# Fitting an antibody to an acidic face of acylphosphatase

This site on acylphosphatase from *Butyricicoccus* mixes acidic side chains with hydrophobic ones across helix, strands and loops. The chemical problem is to cover the nonpolar surface while accommodating carboxylates, which are costly to remove from water.

Target sequence: MLTRWRLVLSGRVQGIGLRFRAKMGAQQYKLTGWVRNLDDGDVELEVQGEDAAVDAYVNCLRTLPGANVTFLHAEEQDVIEETRFRIR

Starting antibody Fv, heavy and light variable domains: VH: QVQLVQSGAEVKKPGSSVKVSCKASGYTFTSSRLHWVRQAPGQGLEWMGVIILVIMFGDYNQRFKGRVTITADESTSTAYMELSSLRSEDTAVYYCARRVSGEPDSMYWGQGTLVTVSS VL: DIVMTQTPLSLSVTPGQPASISCRSSRSLLKNKNYQMLHWYLQKPGQSPQLLIYKASNRSIGVPDRFSGSGSGTDFTLKISRVEAEDVGVYYCSQNLKSHYTFGQGTKLEIK

Predicted starting complex, target first:
């Protein structure tokens, strides 16, 4: 079943190639969405796909070495028509 | 086999807090979502909130805003529900329930914990 | 919040006769054009609730085929083709269109 989430990631999440890793991971798990840096040093993303694949993907983000990722916000969104994952 | 074992019954005074534990046993604690549901005597089921264990993020029923906190300790595979500022209407059986990812979309319930709030 | 309304709230049935329970939601429970996010639970006396039907029409493992679910959008039905003594308890519909659950008021099933 498709699900969509908006997430805010905190920790050492900027300046480490996280947005690129987020895109590559999304492609690997066949997910769509977007990721962007926030002005406060956090990262915001939306991710859509099969719920088990989304869970595996966010676990990969949580366990990134040295990043100390914490999720400040998580909110389920309505699914949309979407074919790719973009860096913004 | 997933089992959910909850802490024992408690008797509390109005204005105090209660913290109910739910210990999971089985394979992977972080691959599930753990819900808390309560049932007052002779009443129906009321959803309190969830912890999304893969990201350690809690989301709550607005009716309990500011009074309920759901946490987990990954090292002990134990989730906790804390309800503060207790009132007599908080007397209920409190259940934890695990939703296992994948198909079928099913929940496994703990045995329940009776919390009695009396003056 | 999505309000779930069950009818009837109490049901007394002669063994071997059919039973039907209605559940209505305050908004559509259709997710992704394909999935009705409506579930049925049975709470037998003295027990925790147990899943009977998930996503409107799918029987949970071990549930007899005399139980069936149907419906879409806002109107759902649980049917028991032949009620047996072991079916006594309170039946709840629930929704999880998103991360939040809400439950119907419950329908108490008794044997006449």
């Amino acid at each position: 079943m498709l699900t969509r989430w908006r997430l805010v990631l905190s920790g050492r999440v900027q300046g480490i190639g996280l947005r690129f890793r987020a895109k590559m991971g999304a492609q690997q798990y066949k997910l769509t969405g977007w990721v962007r840096n926030l002005d406060d040093g956090d990262v915001e993303l939306e991710v859509q796909g099969e719920d088990a694949a989304v869970d595996a993907y966010v676990n990969c983000l949580r366990t990134l070495p040295g990043a100390n990722v914490t999720f400040l916000h998580a909110e389920e969104q309505d699914v949309i028509e979407e074919t790719r994952f973009r860096i913004r | 086999q997933v089992q959910l074992v909850q802490s024992g019954a408690e008797v509390k005074k109005p204005g105090s807090s209660v913290k109910v534990s739910c210990k999971a046993s089985g394979y992977t604690f972080t691959s599930s979502r753990l819900h808390w549901v309560r049932q007052a005597p002779g009443q129906g089921l009321e959803w309190m909130g969830v912890i999304i264990l893969v990201i350690m993020f809690g989301d709550y029923n607005q009716r309990f805003k500011g009074r309920v906190t759901i946490t987990a300790d990954e090292s002990t595979s134990t989730a906790y529900m804390e309800l503060s500022s207790l009132r007599s209407e908080d007397t209920a059986v409190y259940y934890c329930a695990r939703r296992v990812s994948g198909e079928p979309d099913s929940m496994y319930w703990g045995q329940g914990t009776l919390v009695t709030v009396s003056s | 919040d999505i309000v779930m309304t069950q009818t009837p709230l109490s049901l007394s049935v002669t063994p071997g006769q059919p039973a039907s329970i209605s559940c209505r939601s305050s908004r559509s429970l259709l997710k992704n054009k394909n999935y009705q996010m409506l579930h049925w639970y049975l709470q037998k006396p003295g027990q925790s609730p147990q899943l009977l039907i998930y996503k409107a029409s799918n029987r949970s493992i071990g549930v007899p085929d005399r139980f069936s679910g149907s419906g879409s959008g806002t109107d759902f039905t649980l049917k028991i083709s032949r009620v047996e003594a072991e079916d006594v308890g309170v039946y709840y519909c629930s929704q999880n269109l998103k991360s939040h659950y809400t439950f119907g008021q419950g329908t108490k099933l008794e044997i006449k």

Residues are numbered sequentially along each chain, not by an antibody scheme. All structures and outcomes here are computed predictions, untested by experiment.

The starting design is the first lead. Its CDR-H2 loop lies against the target's helix and strands, while the light chain meets the target's N-terminus and the stretch from Glu76 to Val79. Each design modifies the current lead, and its substitutions carry forward only if predicted binding improves.

## Design 1: heavy-chain R33G / light-chain N32D

With R33G/N32D, the predicted interface is likely equal to that of the current lead. Heavy-chain Arg33 gives up its salt bridge to target Asp55, and in a different pose the glycine makes a backbone hydrogen bond to target Glu76. Light-chain Asp32 loses the asparagine's contacts with target Leu2 and Val79. Similar outcomes can thus conceal different binding arrangements.

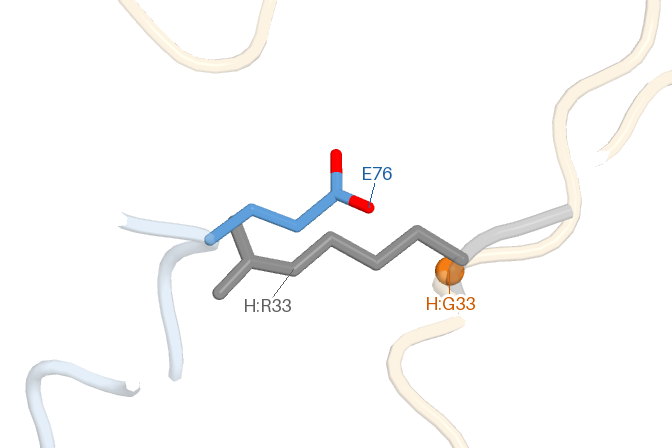
Heavy-chain R33G and target Glu76, with the old binder laid onto the new pose (old side chain gray, new orange, target blue). Throughout, dashed lines are the polar contacts of just the one model drawn; the text follows the consensus of the predictions, so the two can differ.

## Design 2: light-chain Y35Q

The antibody receives Y35Q, and the predicted outcome for binding is no change. Glutamine rests against target Met1 as tyrosine does, suggesting that this contact needs no aromatic ring.

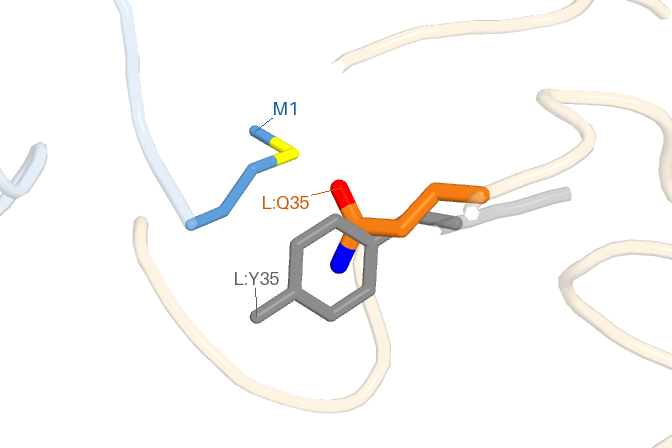
Light-chain Y35Q beside target Met1.

## Design 3: heavy-chain F57E / light-chain Y35D

The binding prediction for F57E/Y35D is a loss. In the lead, heavy-chain Phe57 covers target Leu72, His73 and Ala74, and light-chain Tyr35 touches target Met1. The variant cannot be placed reliably, so its contacts are unknown. Trading two rings for carboxylates near an acidic surface plausibly costs packing and adds repulsion, but the two effects are not tested separately.

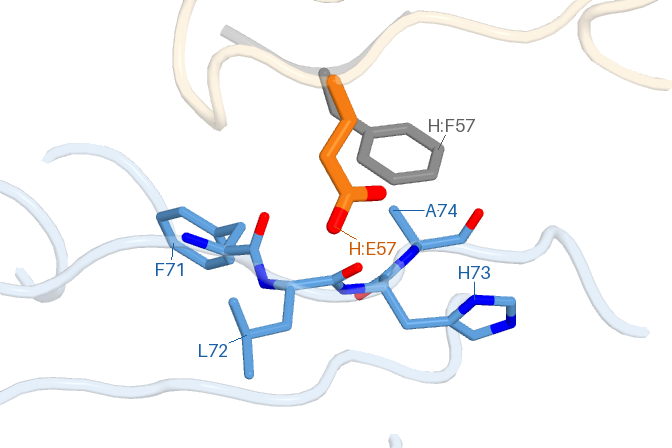
Heavy-chain F57E laid onto the earlier pose, with target Phe71, Leu72, His73 and Ala74.

## Design 4: light-chain N32S

The N32S variant brings neither gain nor loss in predicted binding. Serine keeps the hydrogen bond to the backbone of target Leu2 but loses packing against Leu2 and Val79. A smaller polar side chain appears sufficient here.

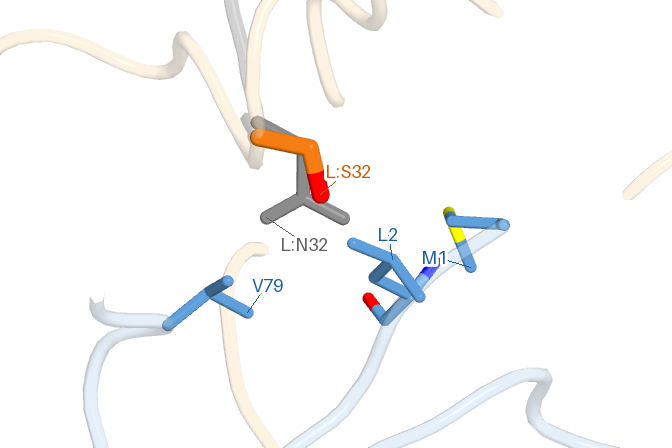
Light-chain N32S with target Met1, Leu2 and Val79.

## Design 5: heavy-chain S31N

Modeled here is S31N, which appears to leave binding unaffected. Neither serine nor asparagine makes a lasting contact with the target from this CDR-H1 position.

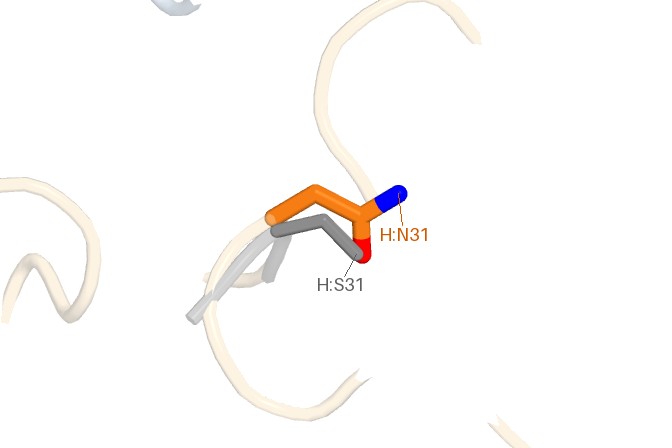
Heavy-chain S31N, with no target residue close enough to draw.

## Design 6: heavy-chain S101Y

With S101Y, the predicted interface is likely better than that of the current lead. Serine in this CDR-H3 position offers only a hydrogen bond to target Asp55. Tyrosine retains that bond and also packs against target Asp51, Ala52 and Asp55. The gain probably comes from covering more helix without sacrificing the polar interaction.

CDR-H2 contacts also rearrange: heavy-chain Ile55, for example, leaves target Phe71 and meets Asn59. Heavy-chain Asp59 comes close to the like-charged target Glu76, a possible cost. S101Y carries forward.

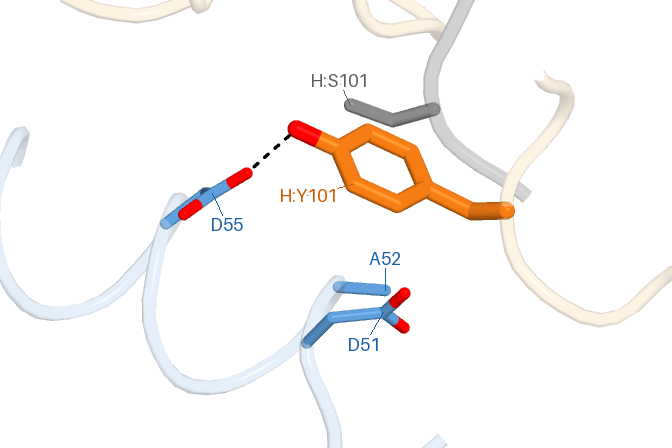
Heavy-chain S101Y with target Asp51, Ala52 and Asp55.

## Design 7: heavy-chain R99Y

The substitution is R99Y, and the predicted outcome for binding is a decline. Heavy-chain Arg99 in CDR-H3 forms a salt bridge with target Asp51, whereas neutral tyrosine finds no stable partner. The pose shifts, and heavy-chain Arg33 loses its bridge to target Asp55. The charge pair with Asp51 may help position the antibody on the helix.

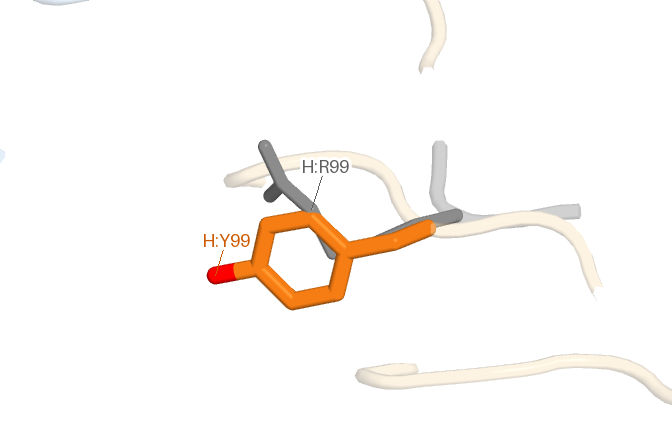
Heavy-chain R99Y, with the old binder laid onto the new pose and no target residue close enough to draw.

## Design 8: heavy-chain S31T / light-chain Y35D

The computed verdict on S31T/Y35D is a gain in binding. Neither position touches the target consistently before or after, since light-chain Tyr35 has already lost its contact with target Met1 in the current lead. The contacts do not explain this result, and neither substitution can be credited alone. Both carry forward.

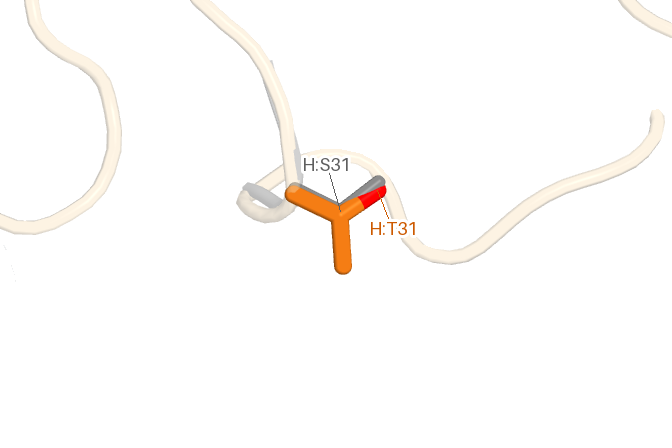
Heavy-chain S31T, with no target residue near enough to show.

## Design 9: heavy-chain I55L/R99Y

The I55L/R99Y variant is one to drop, with far worse predicted binding. Heavy-chain Ile55 lies against target Val58, Asn59 and Arg62; in the shifted pose, leucine meets target Trp5, Leu7, Val58 and Phe71. The salt bridge to target Asp51 disappears, and heavy-chain Arg33 switches from target Asp55 to Glu76. The new hydrophobic contacts apparently cannot compensate, although leucine's own effect is uncertain.

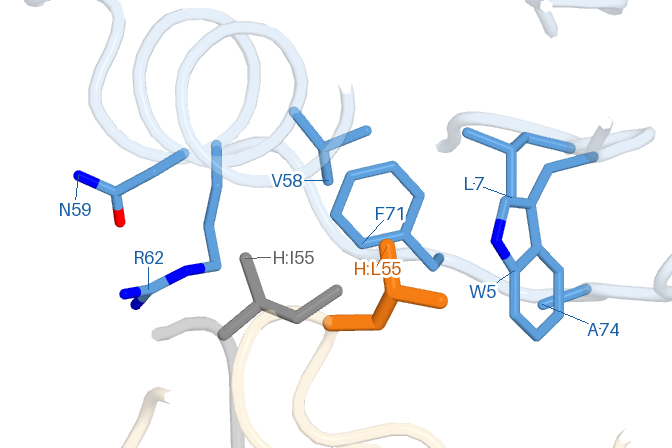
Heavy-chain I55L with target Trp5, Leu7, Val58, Asn59, Arg62 and Phe71.

## Design 10: heavy-chain I55L / light-chain S99T

When modeled, I55L/S99T appears to leave binding unchanged. Heavy-chain Leu55 keeps contact with target Val58 and exchanges Asn59 and Arg62 for Trp5. Light-chain Thr99 preserves serine's hydroxyl and both the backbone and side-chain hydrogen bonds to target Glu76. Packing gains and losses elsewhere seem to balance, and the lead stays.

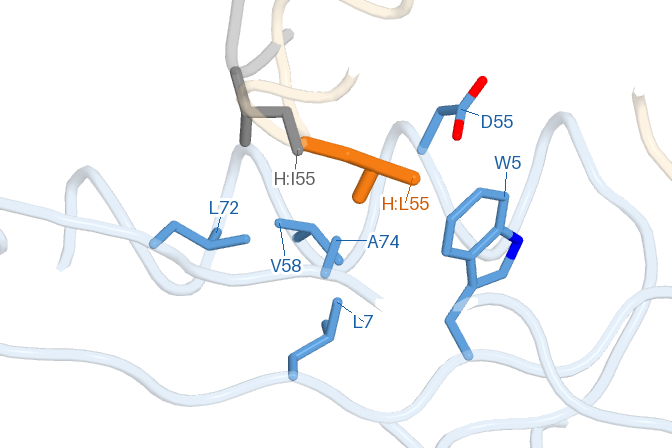
Heavy-chain I55L near target Trp5, Leu7 and Val58, with the old binder laid onto the new pose.

## Design 11: light-chain K31Y/S99R

With K31Y/S99R, the predicted interface is likely far worse than that of the current lead. Light-chain Lys31 hydrogen-bonds to the backbone of target Leu2 and touches Val79; tyrosine instead engages target Met1 and Glu50. Light-chain Arg99 also reaches Met1 and replaces serine's hydrogen bonds to target Glu76 with a salt bridge.

Meanwhile, light-chain Arg27 loses its bridge to target Asp78. Either substitution could be responsible, but a new charge pair evidently need not repay the disruption of an existing polar network.

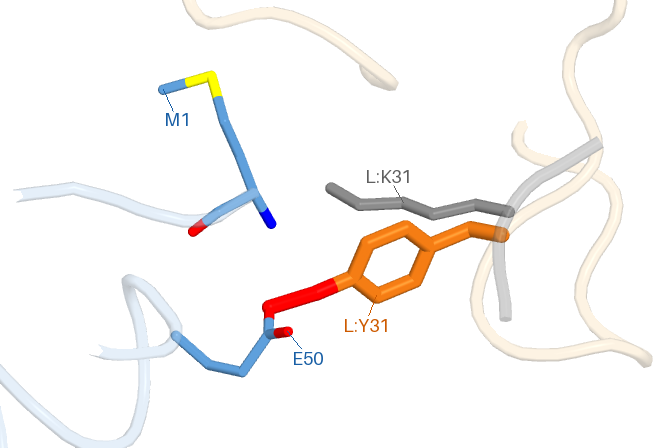
Light-chain K31Y near target Met1 and Glu50, with the old binder laid onto the new pose.

## Design 12: heavy-chain R33K/F57M

The antibody receives R33K/F57M, and the expected outcome for binding is no change. Heavy-chain Lys33 pairs with target Asp51, whereas arginine pairs with Asp55. Heavy-chain Met57 covers target Trp5 and Ala74 just as phenylalanine now does. Preserving positive charge at one position and hydrophobic bulk at the other may explain the tolerance.

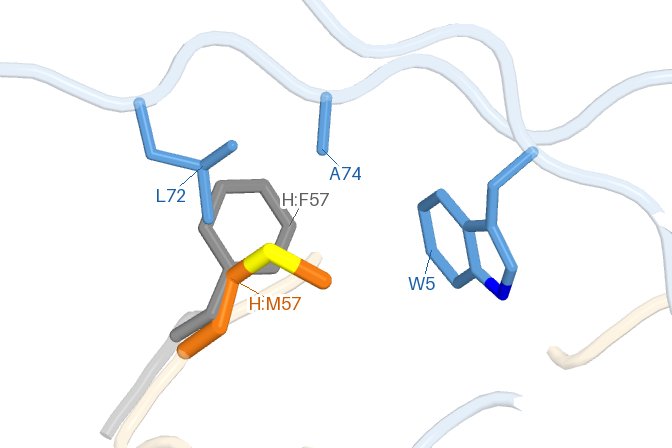
Heavy-chain F57M with target Trp5, Leu72 and Ala74.

## Design 13: heavy-chain T30S

The binding prediction for T30S is no change. It removes a methyl group from a CDR-H1 position where neither residue steadily engages the target.

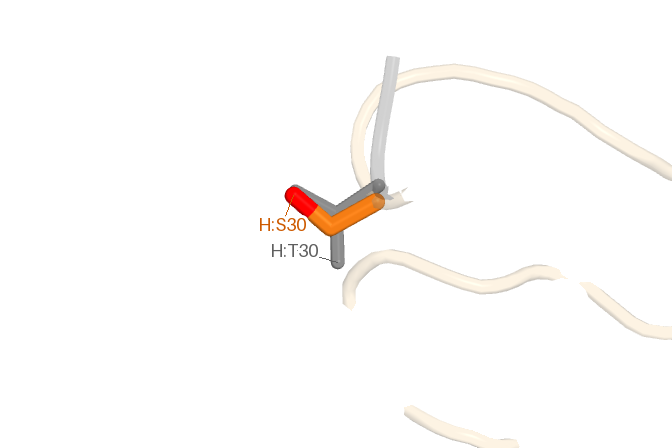
Heavy-chain T30S, with no target residue within drawing range.

## Design 14: heavy-chain R99Y

The R99Y variant, now built on the lead carrying S31T/Y35D, is dropped: predicted binding is far worse. Tyrosine again forfeits the salt bridge to target Asp51 and makes no lasting contact. Heavy-chain Ile52 also leaves target Asp55, and heavy-chain Ile55 leaves target Asn59 and Arg62. This supports the inference that the arginine steadies neighboring contacts on the helix.

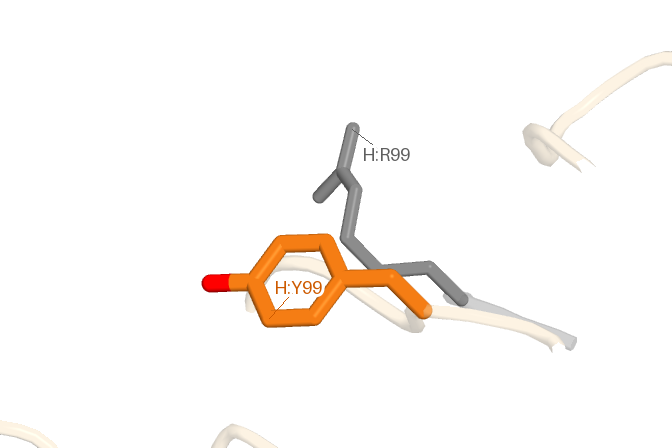
Heavy-chain R99Y, with the old binder overlaid on the new pose and no target residue near enough to show.

## Design 15: heavy-chain R33K/V54I

Modeled here is R33K/V54I, which appears to enhance binding. Heavy-chain Lys33 trades arginine's bridge to target Asp55 for packing and a salt bridge at Asp51. Heavy-chain Ile54 touches target Asp55 and Asn59, as valine does, while heavy-chain Ile55 loses contact with target Arg62.

Because R33K is neutral alongside F57M, a closer fit by the larger isoleucine is a tempting explanation, but no design isolates it. Both substitutions carry forward.

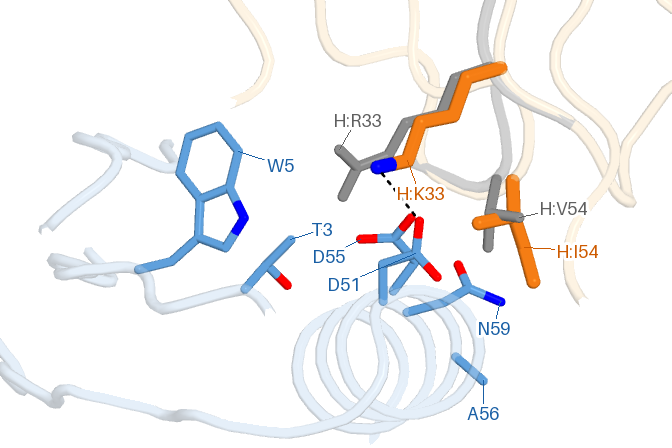
Heavy-chain R33K/V54I with target Trp5, Asp51, Asp55 and Asn59.

## Design 16: heavy-chain K33R/I55L

With K33R/I55L, the predicted interface is likely worse than that of the current lead. The restored arginine moves the salt bridge from target Asp51 back to Asp55. Heavy-chain Leu55 keeps the packing against target Val58 and Asn59 and adds a backbone hydrogen bond to Arg62. Since I55L is tolerated in design 10, losing lysine may be the cost, though the pair leaves this unresolved.

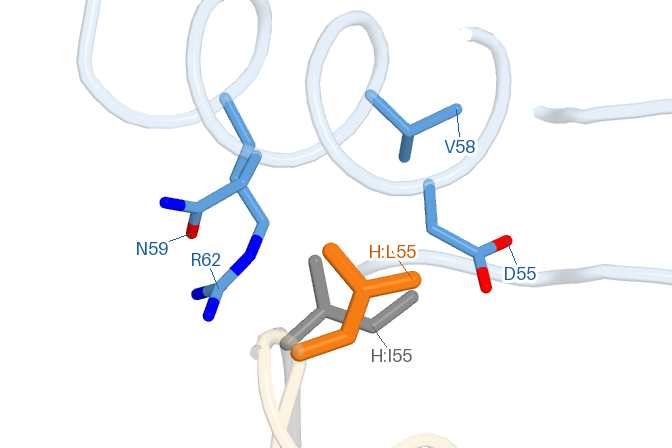
Heavy-chain I55L with target Asp55, Val58, Asn59 and Arg62.

## Design 17: heavy-chain R99Y / light-chain S99T

The substitutions are R99Y/S99T, and the predicted outcome for binding is a steep decline. Heavy-chain Tyr99 loses arginine's contacts with target Met1 and Asp51, the pose shifts, and CDR-H2 sheds some packing on the helix. Light-chain Thr99 touches target Trp5 but keeps only the backbone hydrogen bond to Glu76. R99Y is the likelier cause, given its effect alone.

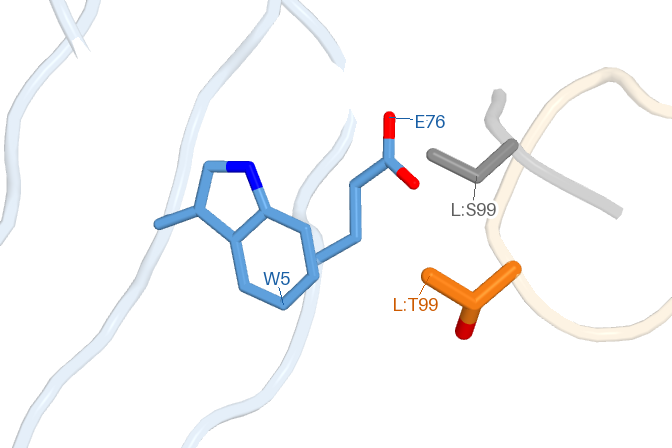
Light-chain S99T with target Trp5 and Glu76.

## The final lead and what the target asks for

Design 15 is the best overall, with predicted binding far better than the start and a confidently modeled interface. It carries heavy-chain S31T/R33K/V54I/S101Y and light-chain Y35D.

Final sequence: VH: QVQLVQSGAEVKKPGSSVKVSCKASGYTFTTSKLHWVRQAPGQGLEWMGVIILIIMFGDYNQRFKGRVTITADESTSTAYMELSSLRSEDTAVYYCARRVYGEPDSMYWGQGTLVTVSS VL: DIVMTQTPLSLSVTPGQPASISCRSSRSLLKNKNDQMLHWYLQKPGQSPQLLIYKASNRSIGVPDRFSGSGSGTDFTLKISRVEAEDVGVYYCSQNLKSHYTFGQGTKLEIK

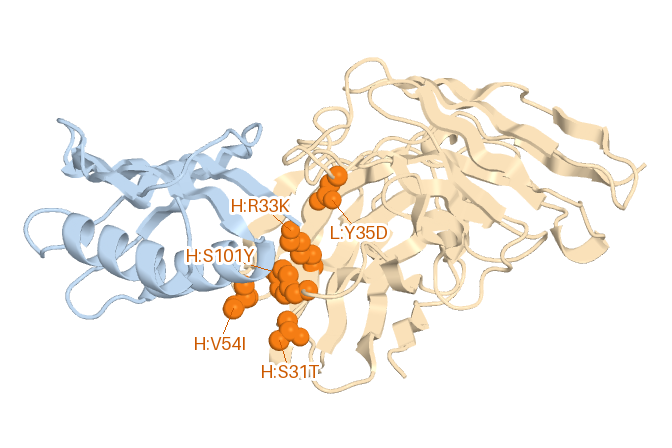
The final complex, with the target pale blue, the antibody pale orange and side chains that differ from the start as orange spheres.

The predictions favor positive charge facing target Asp51, most clearly from heavy-chain Arg99 and more tentatively from heavy-chain Lys33. Beside them, heavy-chain Tyr101 supplies a ring to cover the helix and a hydrogen bond to target Asp55. They also favor hydrophobic CDR-H2 side chains: isoleucines at heavy-chain 52, 54 and 55 along the helix, and phenylalanine or methionine at heavy-chain 57 over target Trp5 and Ala74.

On the light chain, the favored arrangement has a small hydroxyl residue at 99 bonding to target Glu76, and Lys31 holding the backbone of target Leu2. Light-chain Arg27 and Lys98 pair with target Asp78, and light-chain Lys33 with target Glu81, although these positions are never varied.

Above all, the predictions disfavor tyrosine in place of heavy-chain Arg99. They also argue against enlarging light-chain 31 and 99 together, and probably against a carboxylate at heavy-chain 57, where the target offers nonpolar surface.